Scientist: The target is a glutamine amidotransferase from Sporosarcina, possibly just one domain of it: MKPLIGITSDLDPNGETLVQSNYSRAILRAGGLPVVLPAGIEDINEICSRLDGLLLTGGGDVNPLVYGEEPHQEIGRLSPERDEMELALTKCMTDKDKPVLGICRGHQVLNVSFGGTLHQHIYSKLSAELVQHNQQAEREFATHSVDVIEGSKLAGFAGASEVQVNSLHLQAVNVVKAPLVVTAVAKDGVIEALESTEHRFVMGVQWHPEALMNRNDPTSLNLFKHFIEAAGQAY

The starting binder is a nanobody, numbered sequentially: QVQLQESGGGLVEAGGSLRLSCLGSGLISDLVITGWFRQAPGKEREFVASILRNGAFINYADSVKGRFTISRDNAKNTVYLQMSSLKPEDTAVYYCAGFDASANLVWGQGTQVTVSS

The predicted pose of the binder on its target:
Amino acid sequence: MKPLIGITSDLDPNGETLVQSNYSRAILRAGGLPVVLPAGIEDINEICSRLDGLLLTGGGDVNPLVYGEEPHQEIGRLSPERDEMELALTKCMTDKDKPVLGICRGHQVLNVSFGGTLHQHIYSKLSAELVQHNQQAEREFATHSVDVIEGSKLAGFAGASEVQVNSLHLQAVNVVKAPLVVTAVAKDGVIEALESTEHRFVMGVQWHPEALMNRNDPTSLNLFKHFIEAAGQAY
Amino acid sequence: QVQLQESGGGLVEAGGSLRLSCLGSGLISDLVITGWFRQAPGKEREFVASILRNGAFINYADSVKGRFTISRDNAKNTVYLQMSSLKPEDTAVYYCAGFDASANLVWGQGTQVTVSS
């Protein structure tokens, strides 16, 4: 029986539920059964009990009050109902040791759910010279490298210590708290991947592997394959 | 539009306790997240605690963990900050703040807490 994977979605200003189809296609290719979750669901325990895995998708900015900050003047669009639902659902899934994969915004939500913080706008808040993290190229193209930590799940999926990634973000992970550990960084020090040392599969990546799968990127294929395999295992 | 009003501040001896209240003029259930900030004389405003409307996520500044408890009572339309083991360093004006579902940020006027040594 295919694992049932919940995919979080955006709510646009017109009230429409939105999600890039690349997410569901990536789940299907890896052998999972995707379902889209609208923002604002209150029945967290019911949803959590029925899911085999959770995919936290991209979107706007995470509300800084959640991690203890006032909004920076450069903060982008906030989605408070997404924050509310996704933080609660992530906690429920991880408490049950069910697989969670966070992508872009979802990687940031994952970090915050474990008590970490974010840089609200990397180009306004960091003093270092940065690579371009909000690329001009189409999302299917990798545009910068990340260094992958030896011994991590990500290193195993990549088969390498350096991976080329796409980049479509202006926020980034700042403080990371146990059991999450950093598993990839860009050349400028921006954190690009996380994983838990205490869960079967809890990982976040700052880039968009679901878009790289359109070009059969091997690291992205392995990431989704192992996410779905973990979701199919008994707990 | 929700407006916030703090109360419960005052003078307290070190080691003592206070409970701050943040009352909404509209429904505080319209605020997806609420929290407390404080500003000591000559210092920048700093985060104290926050709580999601659904209660699933609570965050505390490291300096207050274990001493302060944030809670929310929708029936009384109020968010609380229970402060215990107070220190002179906790002396500040305490502000309540929140975001609604449309991401509008609202602030209260503040309430003074003074901790004598």

Where does it sit?

Colleague: On a helix-and-loop surface where target Leu65, Val66, Pro80 and Leu87 offer hydrophobic patches, flanked by acidic Glu70, Glu81 and Glu84. All structures and binding effects here are model predictions, not experimental findings.

Scientist: Claim: the G35R+F99L variant binds better than the starting design. Agree?

Colleague: Disagree; it's predicted to bind far worse, with no reliable pose. Binder Phe99 in CDR3 covers target Asn63, Leu65, Pro71 and Leu78, while Gly35 has no steady contact. Losing the ring or crowding in an arginine could be responsible.

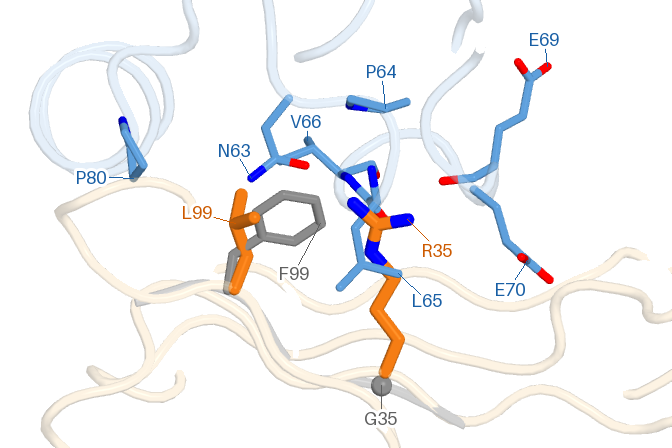
G35R+F99L overlaid on the earlier pose, with old side chains gray, new ones orange and target residues, including Asn63 and Leu65, blue. Dashes in these pictures mark polar contacts in a single prediction; some don't hold up in repeat predictions, and the text doesn't count them.

Scientist: Would G98N+A103G compromise the binder's hold?

Colleague: Unlikely; the predicted hold tightens, making this the current lead. In CDR3, position 98 makes no steady contact either way, and Gly103 only grazes target Pro80, which alanine packed against. Binder Ile33 gains target Asn63 and Pro80, so the loops may settle differently.

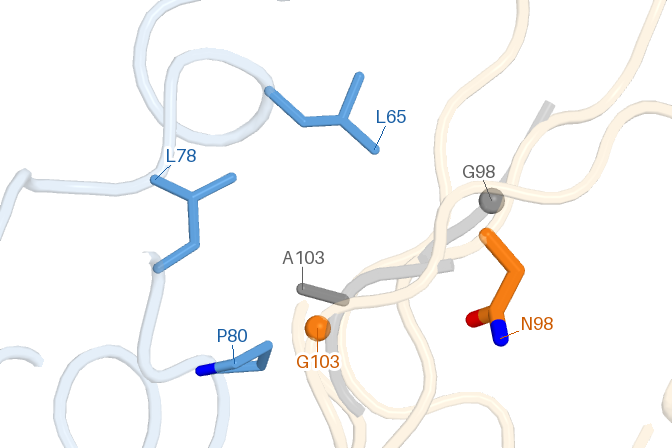
A103G+G98N near target Leu65, Leu78 and Pro80.

Scientist: Does D100S+L105R disrupt association?

Colleague: Yes, severely in the prediction, which finds no dependable pose. In the current lead's CDR3, Asp100 just brushes target Pro80, but Leu105 rests on target Pro71. A charged arginine may suit that nonpolar ring poorly.

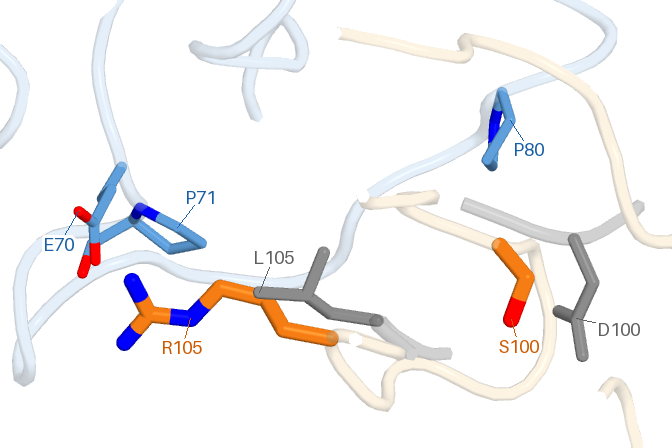
L105R+D100S overlaid on the earlier pose, near target Glu70, Pro71 and Pro80.

Scientist: If I drop R53S+D100E+A101K, do I miss a better binder?

Colleague: No, drop it; predicted binding falls sharply and the pose is uncertain. Binder Arg53 in CDR2 forms salt bridges with target Glu81 and Glu84, which serine cannot. That's a plausible cause, though the swaps also enlarge binder Asp100, beside target Pro80, and Ala101, against target Glu81.

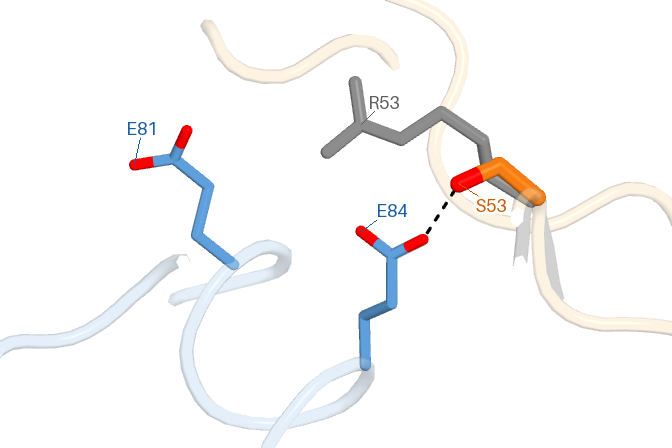
R53S with target Glu81 and Glu84.

Scientist: Say what I33G+G103I does to the interaction.

Colleague: It's predicted to loosen it greatly, leaving no convincing pose. Binder Ile33 in CDR1 spans target Asn63, Leu65, Val66, Pro80 and Asp83. Glycine probably leaves a cavity there, while isoleucine at 103 may crowd target Pro80.

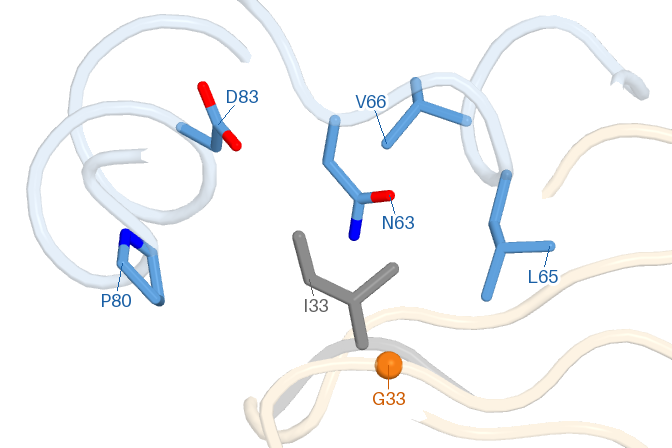
I33G among target Asn63, Leu65, Val66, Pro80 and Asp83.

Scientist: Claim: G55Q+N59F beats the current lead. Agree?

Colleague: Agree, it's predicted to bind better and becomes the current lead. In CDR2, Asn59 hydrogen-bonded to the backbone of target Val66; Phe59 instead lies across target Val66, Tyr67, Gly68 and Gly115. Position 55 has no steady contact before or after, so the ring's broader packing is the likelier explanation.

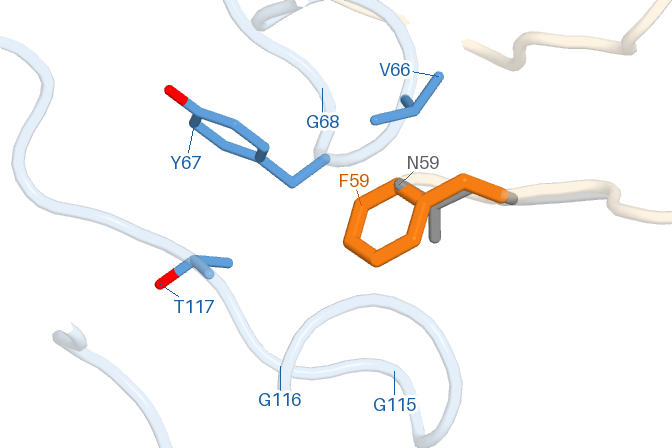
N59F beside target Val66, Tyr67, Gly68 and Gly115.

Scientist: Would V32I+T34S+F99Y weaken the hold?

Colleague: Unlikely; the modelled hold tightens, and this is now the current lead. Binder Ile32 keeps target Pro80 and Glu84 but loses Glu81, Ser34 newly grazes target Leu65, and Tyr99 keeps target Asn63, Leu65 and Leu78 but loses Pro71. Binder Phe47 and Ser50 gain packing on Leu65, and Phe37 on target Glu69. The fit may improve overall, but no single swap can be credited.

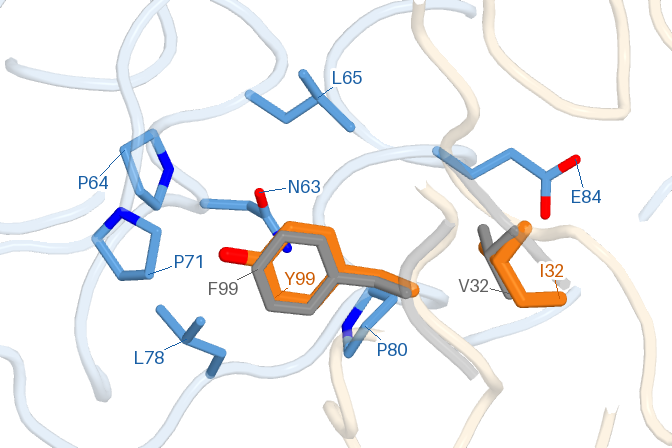
F99Y+V32I with target Asn63, Leu65, Leu78, Pro80 and Glu84.

Scientist: Does N54K+S102Y disrupt association?

Colleague: Yes, the model predicts heavy disruption and no trustworthy pose. Binder Asn54 hydrogen-bonds with target Glu84, including its backbone, whereas Ser102 has no steady contact. Lysine may be too long to reproduce that geometry, despite its complementary charge.

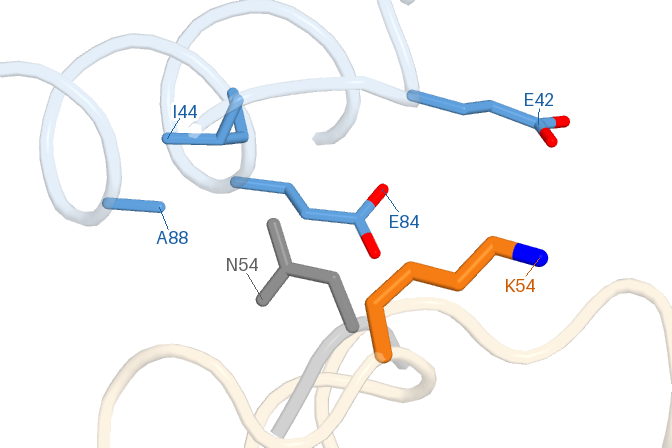
N54K near target Glu42, Ile44, Glu84 and Ala88.

Scientist: I'm tempted to drop Y99H+G103E+L105Q. Would I miss a better binder?

Colleague: No, predicted binding declines steeply. Binder His99 gains a hydrogen bond to target Asn63 but leaves Leu65. Binder Glu103 presses on target Leu78 and Pro80, Gln105 stays on target Pro71, and binder Arg53 and Ala101 lose target Glu81. Polar side chains probably suit these nonpolar spots poorly.

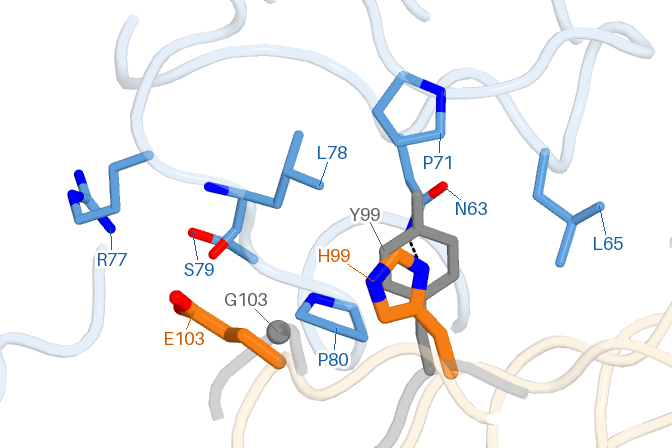
Y99H+G103E near target Asn63, Leu65, Leu78 and Pro80.

Scientist: Say what S50M+Y99L does to the interaction.

Colleague: It loosens it considerably, the model predicts. Binder Ser50 in CDR2 hydrogen-bonds to target Leu65's backbone; methionine cannot, and touches target Val66 instead. Binder Leu99 keeps Leu65 and reaches target Pro80 but gives up Asn63 and Leu78. A new salt bridge from binder Asp62 to target Lys177 apparently doesn't compensate.

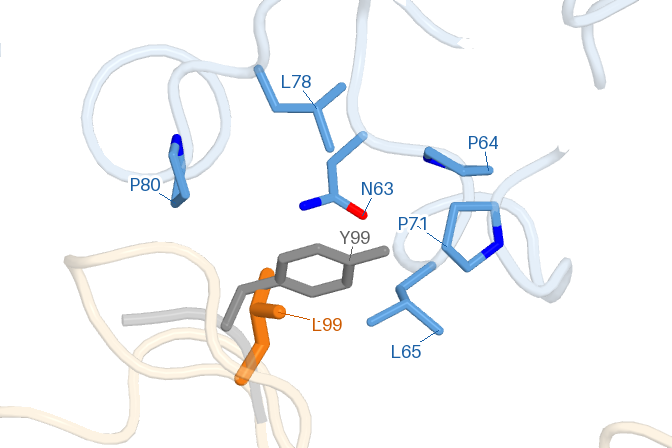
Y99L near target Asn63, Leu65, Leu78 and Pro80.

Scientist: Claim: I33R+F57Y+F59Y binds better than the current lead. Agree?

Colleague: Disagree; it's predicted to be far worse, with the pose unresolved. Arginine puts a charge into binder Ile33's largely hydrophobic niche. Hydroxyls are also added to binder Phe59 and to Phe57, which nestles against target Val66, Leu87, Val112 and Ser113. I suspect the arginine, but can't separate them.

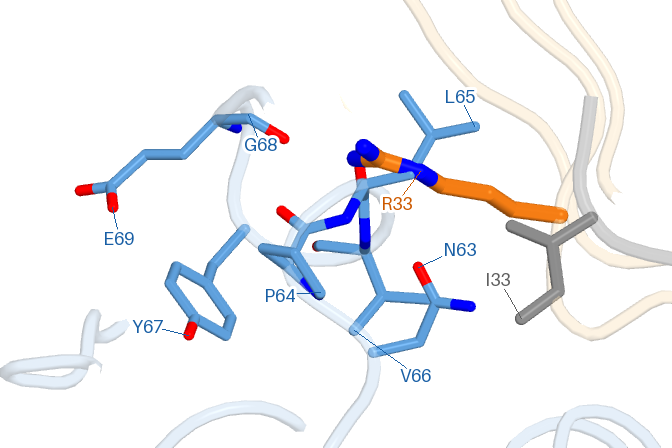
I33R overlaid on the earlier pose, near target Asn63, Leu65 and Val66.

Scientist: Would S50V+A97W compromise the hold?

Colleague: Yes, substantially, by prediction. Binder Trp97 packs against target Leu65, which alanine only skimmed, but Val50 loses the backbone hydrogen bond and shifts to target Val66. As in the Met50 variant, binder Ile33 loses target Pro80 and Asp83, suggesting that the small serine helps seat the binder.

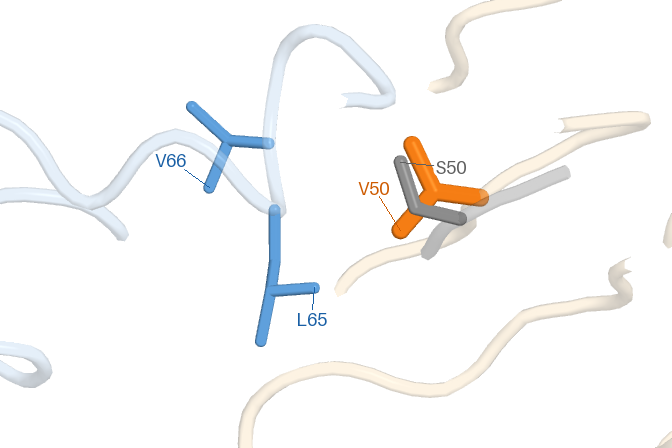
S50V with target Leu65 and Val66.

Scientist: Does N54I+A101S disrupt association?

Colleague: Yes, the predicted disruption is large. Binder Ile54 adds packing on target Glu42, Ile44 and Ala88 but loses the hydrogen bond to Glu84's backbone. Binder Ser101 stays on target Glu81, while Arg53 trades its Glu81 salt bridge for one with Glu42. Extra packing seemingly can't replace the original polar arrangement.

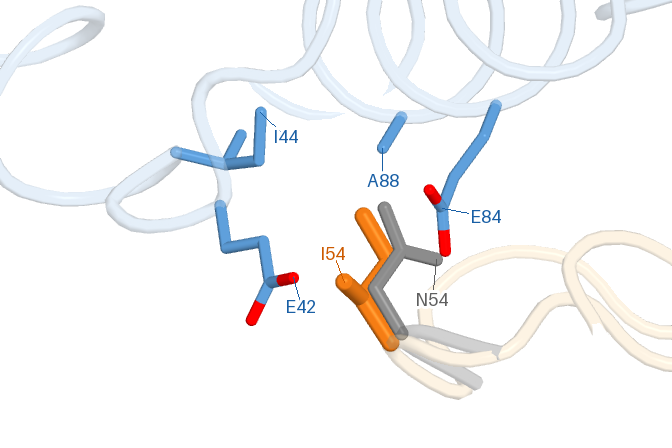
N54I among target Glu42, Ile44, Glu84 and Ala88.

Scientist: Would dropping R53K+D100Y mean missing a better binder?

Colleague: No, drop it; predicted binding declines. Binder Lys53 keeps the charge but loses both salt bridges, merely brushing target Glu42 and Glu84. Binder Tyr100, like aspartate, hardly reaches target Pro80. Arginine's reach and forked tip probably matter beyond charge alone.

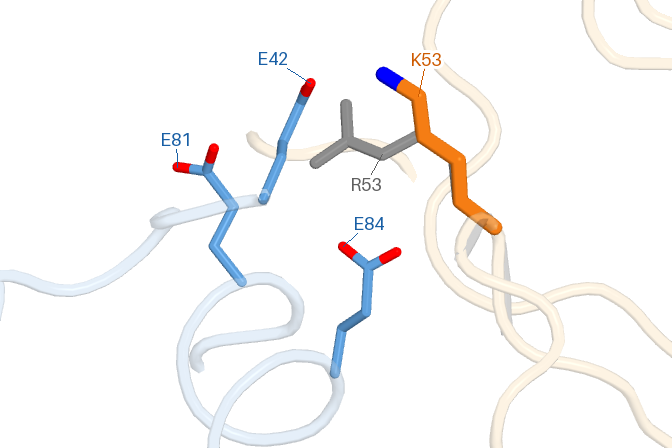
R53K near target Glu42, Glu81 and Glu84.

Scientist: Say what F59N+Y99F does to the interaction.

Colleague: It's predicted to loosen it. Both swaps restore starting residues: binder Asn59 regains its hydrogen bond to target Val66 at the cost of the ring's packing, and Phe99 regains target Pro71. Binder Phe37 loses target Glu69. That supports the Phe59 and Tyr99 pair without saying which matters more.

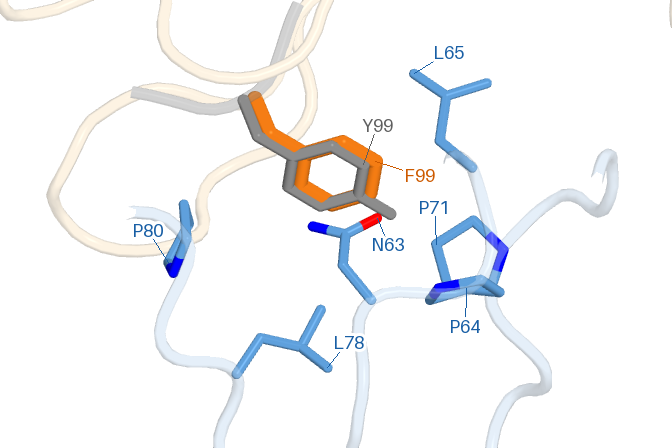
Y99F with target Asn63, Leu65, Pro71 and Leu78.

Scientist: Claim: R53H+F59I improves on the current lead. Agree?

Colleague: Disagree; predicted binding is far worse. Binder His53 has only a backbone hydrogen bond to target Glu84, with no salt bridges. Binder Ile59 keeps target Val66 and Tyr67 but misses Gly68 and Gly115, which a flat ring seems better shaped to cover.

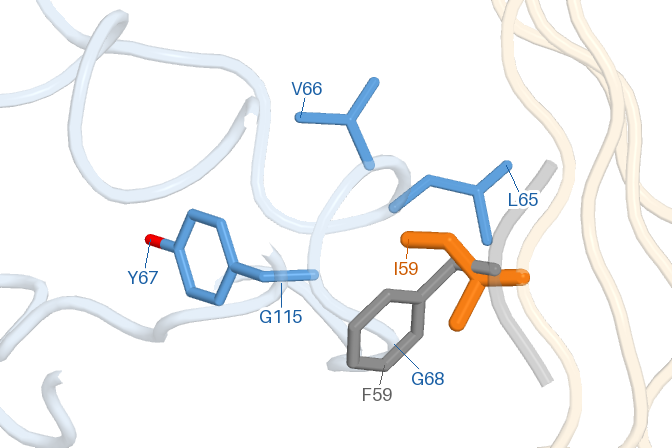
F59I near target Val66, Tyr67, Gly68 and Gly115.

Scientist: Would S34W+G35M+G103F compromise the hold?

Colleague: Yes, badly in the prediction, and no credible pose emerges. Binder Ser34 and Gly35 lightly touch target Leu65, as Gly103 does target Pro80. Enlarging all three may cause clashes or distort the nanobody itself.

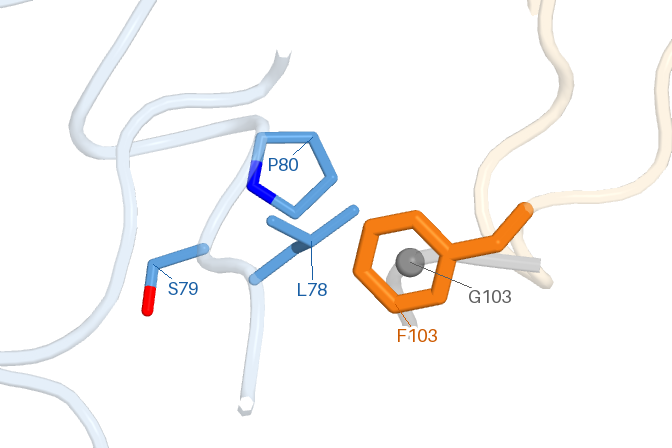
G103F beside target Leu78, Ser79 and Pro80.

Scientist: Which design comes out best overall?

Colleague: The one carrying V32I+T34S+G55Q+N59F+G98N+F99Y+A103G, predicted to bind far better than the start, with a confidently modelled interface: QVQLQESGGGLVEAGGSLRLSCLGSGLISDLIISGWFRQAPGKEREFVASILRNQAFIFYADSVKGRFTISRDNAKNTVYLQMSSLKPEDTAVYYCANYDASGNLVWGQGTQVTVSS

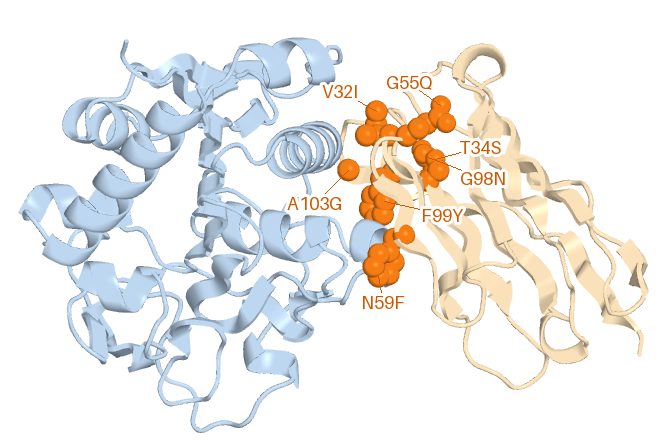
The final complex, with the target pale blue, the binder pale orange and side chains differing from the start as orange spheres.

Scientist: So what does this target want from a binder?

Colleague: The predictions favor hydrophobic cover around target Leu65 and Val66: isoleucine at binder position 33, phenylalanine at 57 and 59, tyrosine or phenylalanine at 99, and framework Phe37 and Phe47. Binder Ile32 and Leu105 cover target Pro80 and Pro71, respectively.

Around that, they favor precise polar partners: binder Ser50 for target Leu65's backbone, Asn54 for target Glu84, Arg53 for target Glu81 and Glu84, and Arg45 for target Glu70.

They argue against bulk at binder positions 35, 50 and 103, charged or polar replacements at 33 and 105, and replacing Arg53 or Asn54. Since every variant combines swaps, these preferences for individual positions remain inferences.